# Fitting a Nanobody to a Bacterial mRNA Interferase

The surface our nanobody covers on this bacterial mRNA interferase spans several strands, one face of a helix and the C-terminal tail, mixing nonpolar side chains with serines and basic residues.

Target: MYFKDFDKWNEVKKRVHHEERKVNIRSGEIRWVSFGVNVGSEIDGKGVSFTRPALILHVIGSHLALIVPMSTKVKDIAGYVPFIWKDATTALCIHQVRIVSTKRVLSRRGRVSQNKLKAIKKEVSKFFSF

Starting nanobody: EVQLVESGGGLVQAGGSLRLSCAASGRTIGIIVVGWFRQAPGKERTFVARIHIYFGITYYADSVKGRFTISRDNAKNTVYLQMNSLKPEDTAIYYCAAISLDESGVPVPYWGQGTQVTVSS

All structures and binding effects here are predicted by computation, not measured. Numbering runs sequentially along each chain. Swaps are always in the binder, and each design is compared with the best so far, the working design.

## Design 1

Is predicted binding stronger or weaker with p.Tyr54Leu? Much weaker. In the binder's CDR2 loop, Tyr54 lies against target His58 and Ile60, its backbone hydrogen-bonding to His58. Leucine yields no reliable pose, suggesting that being nonpolar is insufficient here.

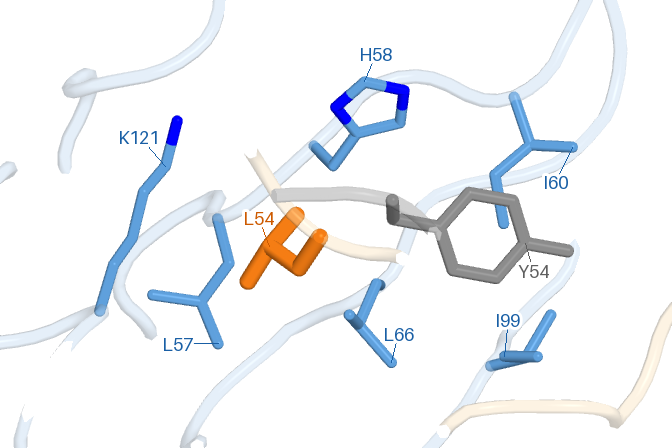
The p.Tyr54Leu swap overlaid on the earlier pose, old side chain gray, new orange, and target residues including His58 and Ile60 blue. Only one of the repeated predictions is pictured each time, with dashes for its possible hydrogen bonds; only those that persist from model to model count as bonds in the text.

## Design 2

Do p.Val34Thr, p.Arg50Glu, p.Ile99Ala and p.Pro107Leu make a stronger binder? No, a far weaker one is predicted, without a dependable pose. The original residues meet the target's tail, Phe128 to Phe130, Val34 only marginally. Shrinking binder Ile99 or reversing Arg50's charge could hurt, but we cannot separate the effects.

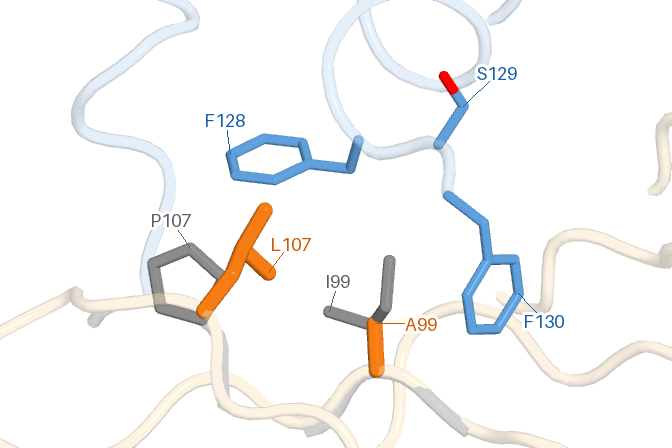
The p.Pro107Leu and p.Ile99Ala swaps overlaid near target Phe128, Ser129 and Phe130.

## Design 3

Which should bind more tightly, the working design or one with p.Gly30Ser, p.Gly35Asn, p.Tyr54Gln and p.Leu101Ile? The working design, by a wide predicted margin. Its Gly30 and Gly35 graze target Ile99 and Phe130, and its Leu101 touches target Val97. The variant cannot be placed confidently; losing the binder's Tyr54 ring may contribute.

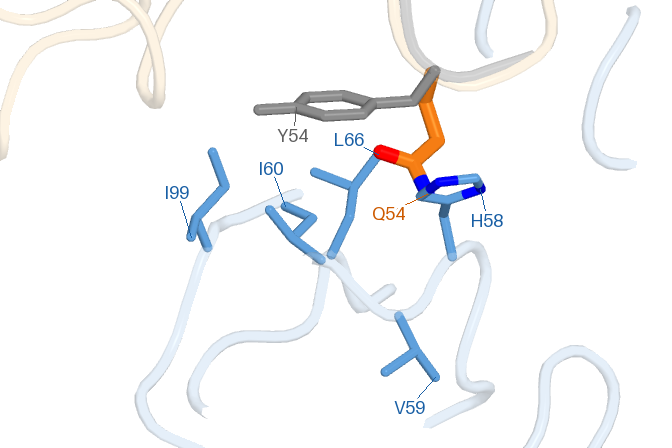
The p.Tyr54Gln swap overlaid near target His58 and Ile60.

## Design 4

Does p.Pro107Phe, in CDR3, improve or worsen modelled binding? It worsens it. Phenylalanine keeps proline's contact with target Phe128 and adds Val97, while binder Leu101 gains target Arg98 and Ile99. These added contacts do not explain the decline.

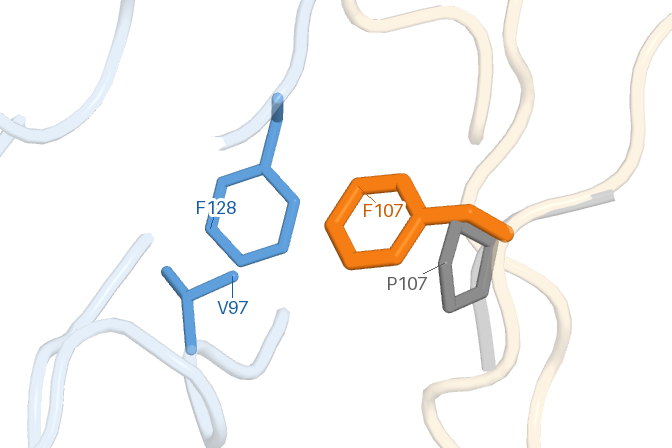
The p.Pro107Phe swap beside target Val97 and Phe128.

## Design 5

Which way does predicted affinity move with p.Gly30Ser, p.Val33Pro, p.Tyr54His and p.Pro107Gly? Sharply downward, leaving the pose uncertain. Binder Val33, in CDR1, normally rests on target Phe128 and Phe130. Proline might distort that loop and glycine loosen CDR3, though neither is tested alone.

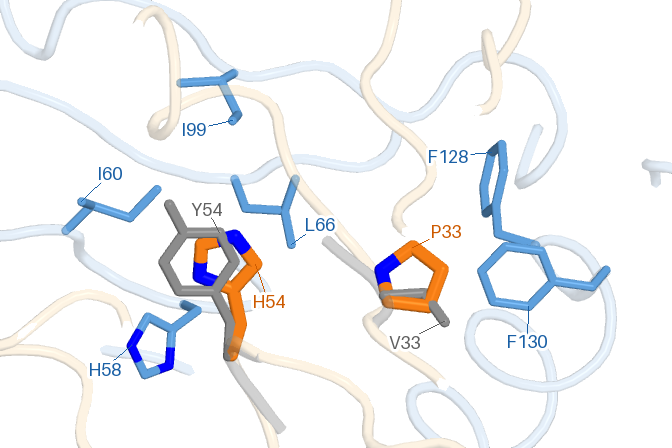
The p.Tyr54His and p.Val33Pro swaps overlaid near target His58, Ile60, Phe128 and Phe130.

## Design 6

Does p.Tyr54Phe compromise binding? Yes, in the prediction it does. The ring still meets target His58 and Ile60 and adds Ile99, but the backbone hydrogen bond disappears, and binder Ile57 loses target Lys121. Tyrosine's hydroxyl may help seat the loop indirectly.

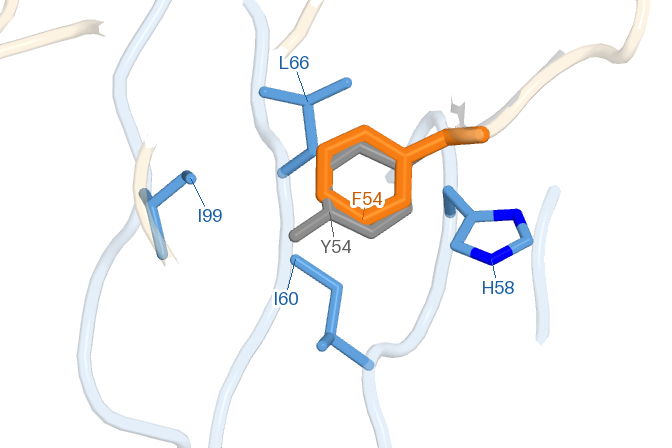
The p.Tyr54Phe swap beside target His58, Ile60 and Ile99.

## Design 7

Stronger or weaker: which describes binding with p.Ile29Lys, p.Val33Leu, p.Arg50Pro and p.Pro107Ser? Far weaker, as computed, with no trustworthy pose. Binder Ile29 ordinarily covers target Ile60 and Leu64, while the others meet the tail. A charge facing nonpolar residues, or proline's backbone constraint, could be costly.

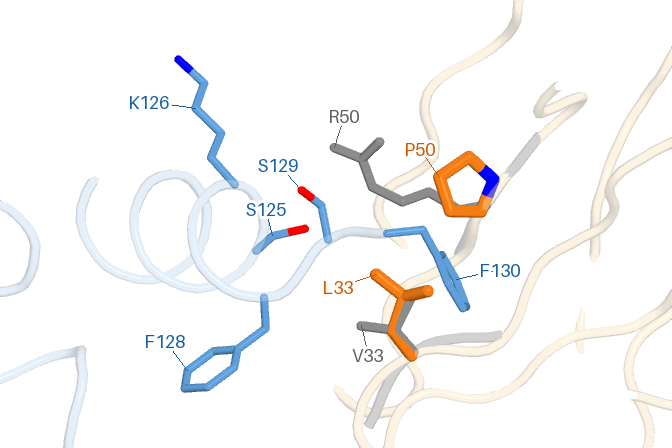
The p.Val33Leu and p.Arg50Pro swaps overlaid near target Phe128, Ser129 and Phe130.

## Design 8

Is the p.Tyr54Lys design a stronger binder? No, it is predicted to be much weaker, and its placement is unresolved. A flexible, charged chain probably cannot replace tyrosine's flat face against target His58 and Ile60.

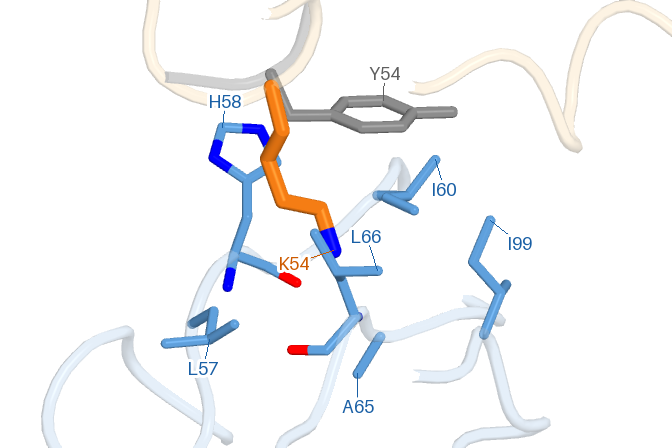
The p.Tyr54Lys swap overlaid near target His58, Ile60 and Leu66.

## Design 9

Set p.Gly30Asn, p.Tyr54Arg, p.Phe55Asp and p.Ala98Leu against the working design: which binds more tightly? Predictions heavily favor the working design. Its Phe55 nestles among target Leu57, Leu66, Lys121 and Val124. Trading neighboring rings for charges plausibly spoils this packing, though no convincing pose emerges to check.

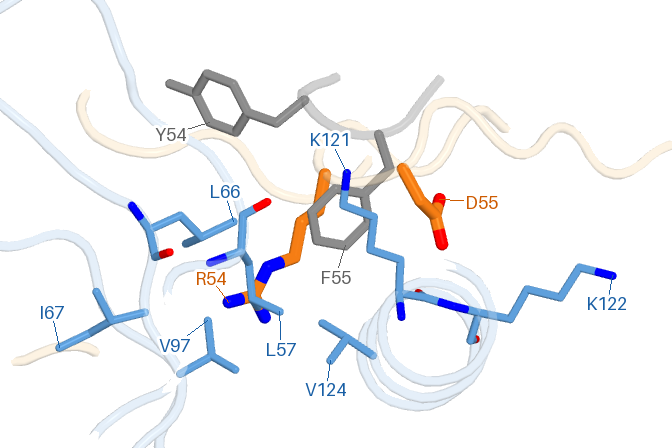
The p.Tyr54Arg and p.Phe55Asp swaps overlaid near target Leu57, Leu66 and Val124.

## Design 10

Does p.His52Phe improve or worsen predicted binding? It improves it. In CDR2, histidine touches only target Ser125; phenylalanine also reaches Leu66, Val124 and Phe128. The larger, nonpolar ring apparently suits this oily junction of strand, helix and tail. This becomes the working design, replacing the starting nanobody.

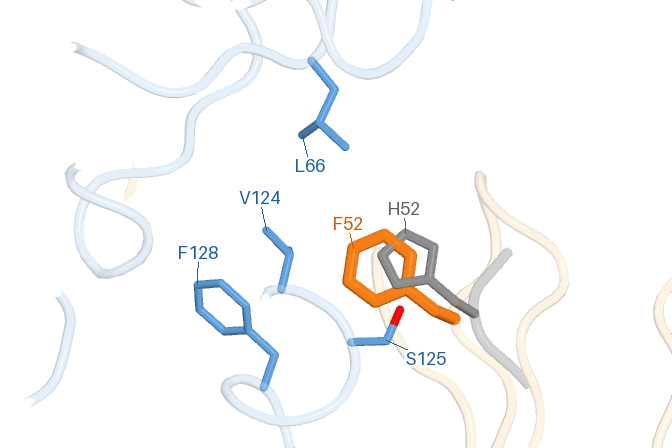
The p.His52Phe swap among target Leu66, Val124, Ser125 and Phe128.

## Design 11

Where does computed affinity go with p.Phe55Met, p.Ile57His, p.Tyr59Asn and p.Ala97Tyr? Steeply down, with no credible pose. Binder Phe55, Ile57 and Tyr59 line the target helix between Lys121 and Lys126, and binder Ala97 meets target Phe130. Poorer helix packing and crowding at the tail are both possible.

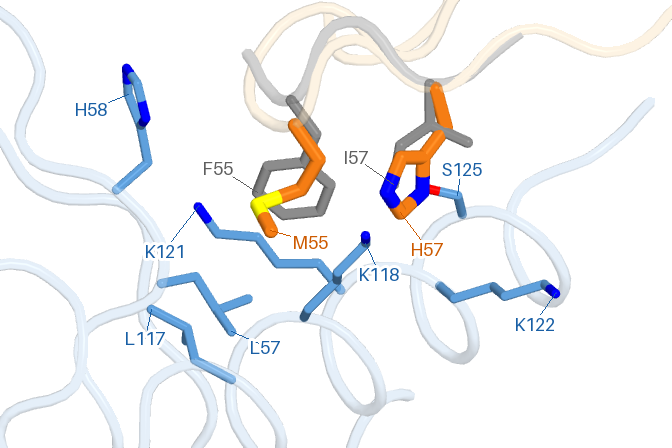
The p.Phe55Met and p.Ile57His swaps overlaid near target Leu57, Lys121 and Lys122.

## Design 12

Does p.Phe55Met alone compromise modelled binding? Yes, severely. Methionine keeps target Lys121 but loses Leu57, Leu66 and Val124. Binder Phe52 also loses target Leu66 and Val124, and binder Val33 loses target Phe128. The rigid ring seems to brace its neighbors as well as fill its own site.

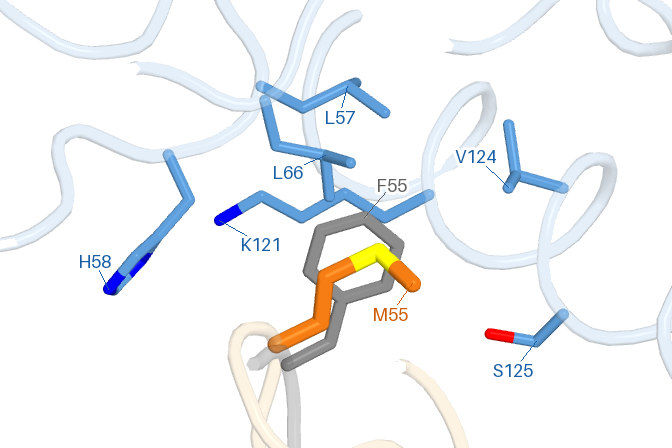
The p.Phe55Met swap among target Leu57, Leu66, Lys121 and Val124.

## Design 13

Should we expect stronger or weaker binding from p.Gly30Met, p.Tyr54Val, p.Phe55Gln and p.Ile57Ser? Much weaker, says the prediction, which cannot settle on a pose. CDR2 trades large side chains covering the target's strands and helix for smaller or more polar ones, probably sacrificing packing.

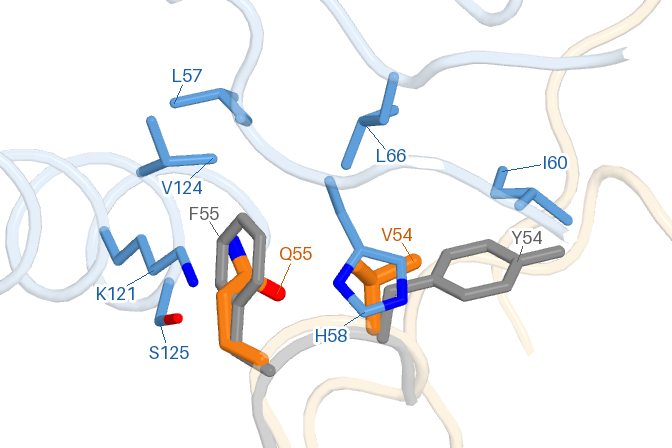
The p.Phe55Gln and p.Tyr54Val swaps overlaid near target Leu57, His58, Ile60 and Val124.

## Design 14

Which holds the target more tightly, the working design or one with p.Arg50Gln, p.Ile57Leu, p.Ala97Leu and p.Ile99His? The working design, by a large computed margin. Its Arg50 hydrogen-bonds to the backbone of target Ser125, and its Ala97 and Ile99 meet target Phe130. The swaps may disturb this fit, but the variant's pose is too uncertain to tell.

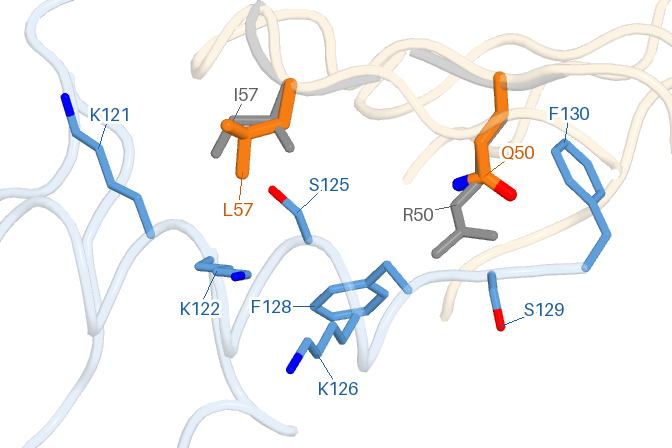
The p.Ile57Leu and p.Arg50Gln swaps overlaid near target Lys121, Ser125 and Ser129.

## Design 15

Does p.Gly105Asn improve or worsen predicted binding? Neither; it looks neutral. Glycine, in CDR3, only brushes target Val97. Asparagine leans on target Arg98 and hydrogen-bonds to the backbone of target Ile99, but binder Leu101 loses target Val97. Gain and loss may cancel, and the working design stays unchanged.

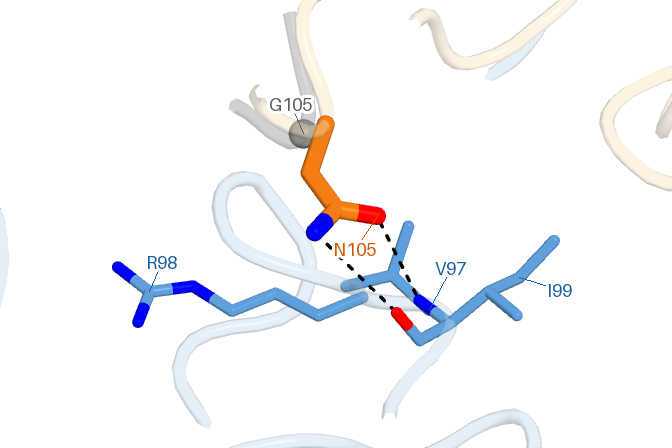
The p.Gly105Asn swap beside target Val97, Arg98 and Ile99.

## Design 16

Which direction does modelled affinity take with p.Ile29Lys, p.Gly30Ile, p.Tyr59Asp and p.Ala98Met? Far downward. Binder position 29 releases target Ile60 and Leu64, position 59 releases Ser125 and Lys126, and binder Phe52 slips off target Leu66 and Val124. Such losses apparently outweigh gains including binder Ile30 against target Leu64 and Ile99, and a hydrogen bond from binder Ser104 to target Glu42.

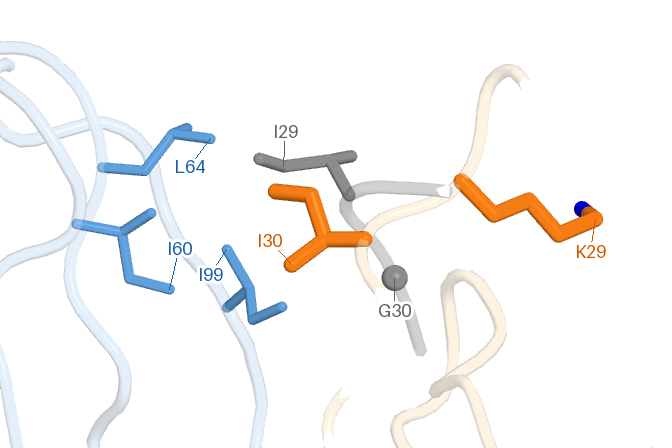
The p.Gly30Ile and p.Ile29Lys swaps beside target Ile60, Leu64 and Ile99.

## Design 17

Do p.Gly30Met, p.Ile32Leu, p.Gly105Asn and p.Pro109Ile compromise binding? No, they are predicted to strengthen it. Binder Met30 rests on target Ile99, which glycine only skimmed, and binder Ile109 reaches target Phe130, where proline had no steady contact. Binder Leu32 retains target Phe128, and Asn105 repeats its earlier trade. Added nonpolar coverage may explain the gain, though no single swap can claim it. All four join the working design.

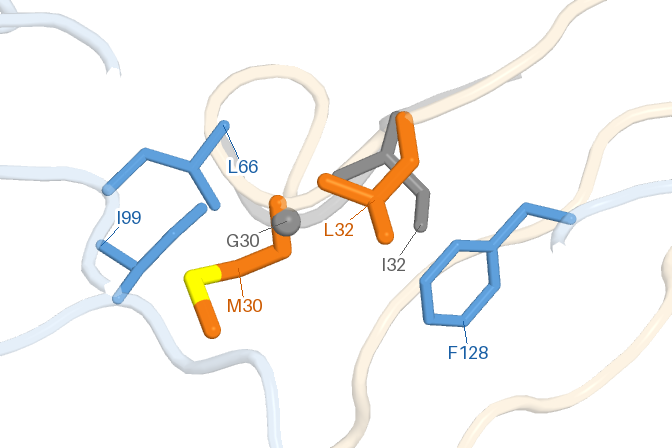
The p.Ile32Leu and p.Gly30Met swaps beside target Leu66, Ile99 and Phe128.

## Design 18

Is the p.Phe52Asn design a stronger binder? No, a far weaker one is predicted. Asparagine hydrogen-bonds to target Ser125 but abandons Leu66, Val124 and Phe128, while binder Arg50 loses its hydrogen bond to Ser125 and binder Tyr59 its packing there. A polar bond seems poor compensation for the ring, so Phe52 stays.

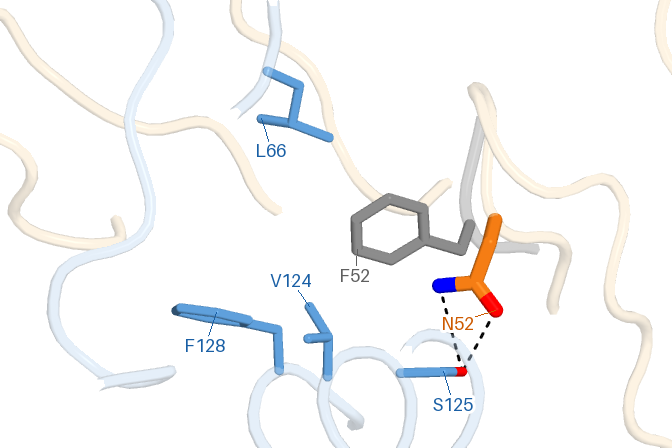
The p.Phe52Asn swap among target Leu66, Val124, Ser125 and Phe128.

## What does this target want?

Design 17 is the best overall, with far better predicted binding than the start. It carries p.Gly30Met, p.Ile32Leu, p.His52Phe, p.Gly105Asn and p.Pro109Ile.

Final nanobody: EVQLVESGGGLVQAGGSLRLSCAASGRTIMILVVGWFRQAPGKERTFVARIFIYFGITYYADSVKGRFTISRDNAKNTVYLQMNSLKPEDTAIYYCAAISLDESNVPVIYWGQGTQVTVSS

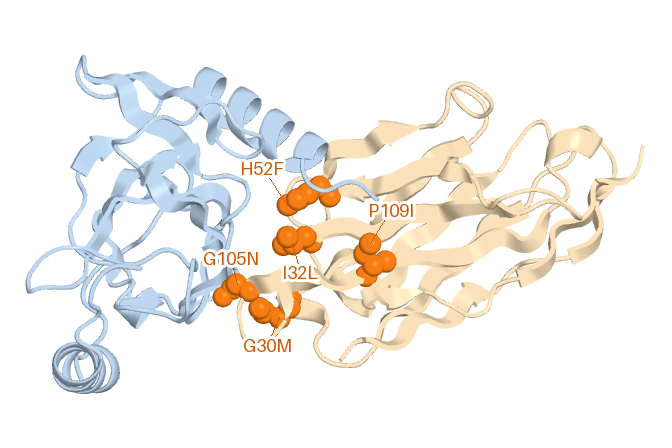
The final complex, target pale blue and binder pale orange, with side chains changed from the start as orange spheres.

The predictions favor an aromatic CDR2: binder Phe52 and Phe55 against the nonpolar patch around target Leu66 and Val124, and binder Tyr54 against target His58 and Ile60. Single swaps support each choice.

Around that core, on less direct evidence, they favor nonpolar binder residues at 29 and 30 over the strands, and at 32, 33, 37, 97, 99 and 109 around the tail's phenylalanines. Binder Ile57 and Tyr59 cover the helix, with Arg50 supplying a hydrogen bond.

They disfavor replacing the CDR2 rings with flexible or polar chains, enlarging binder Pro107 to phenylalanine and, more tentatively, putting charges against nonpolar patches. Extra contacts or hydrogen bonds alone do not guarantee better predicted binding.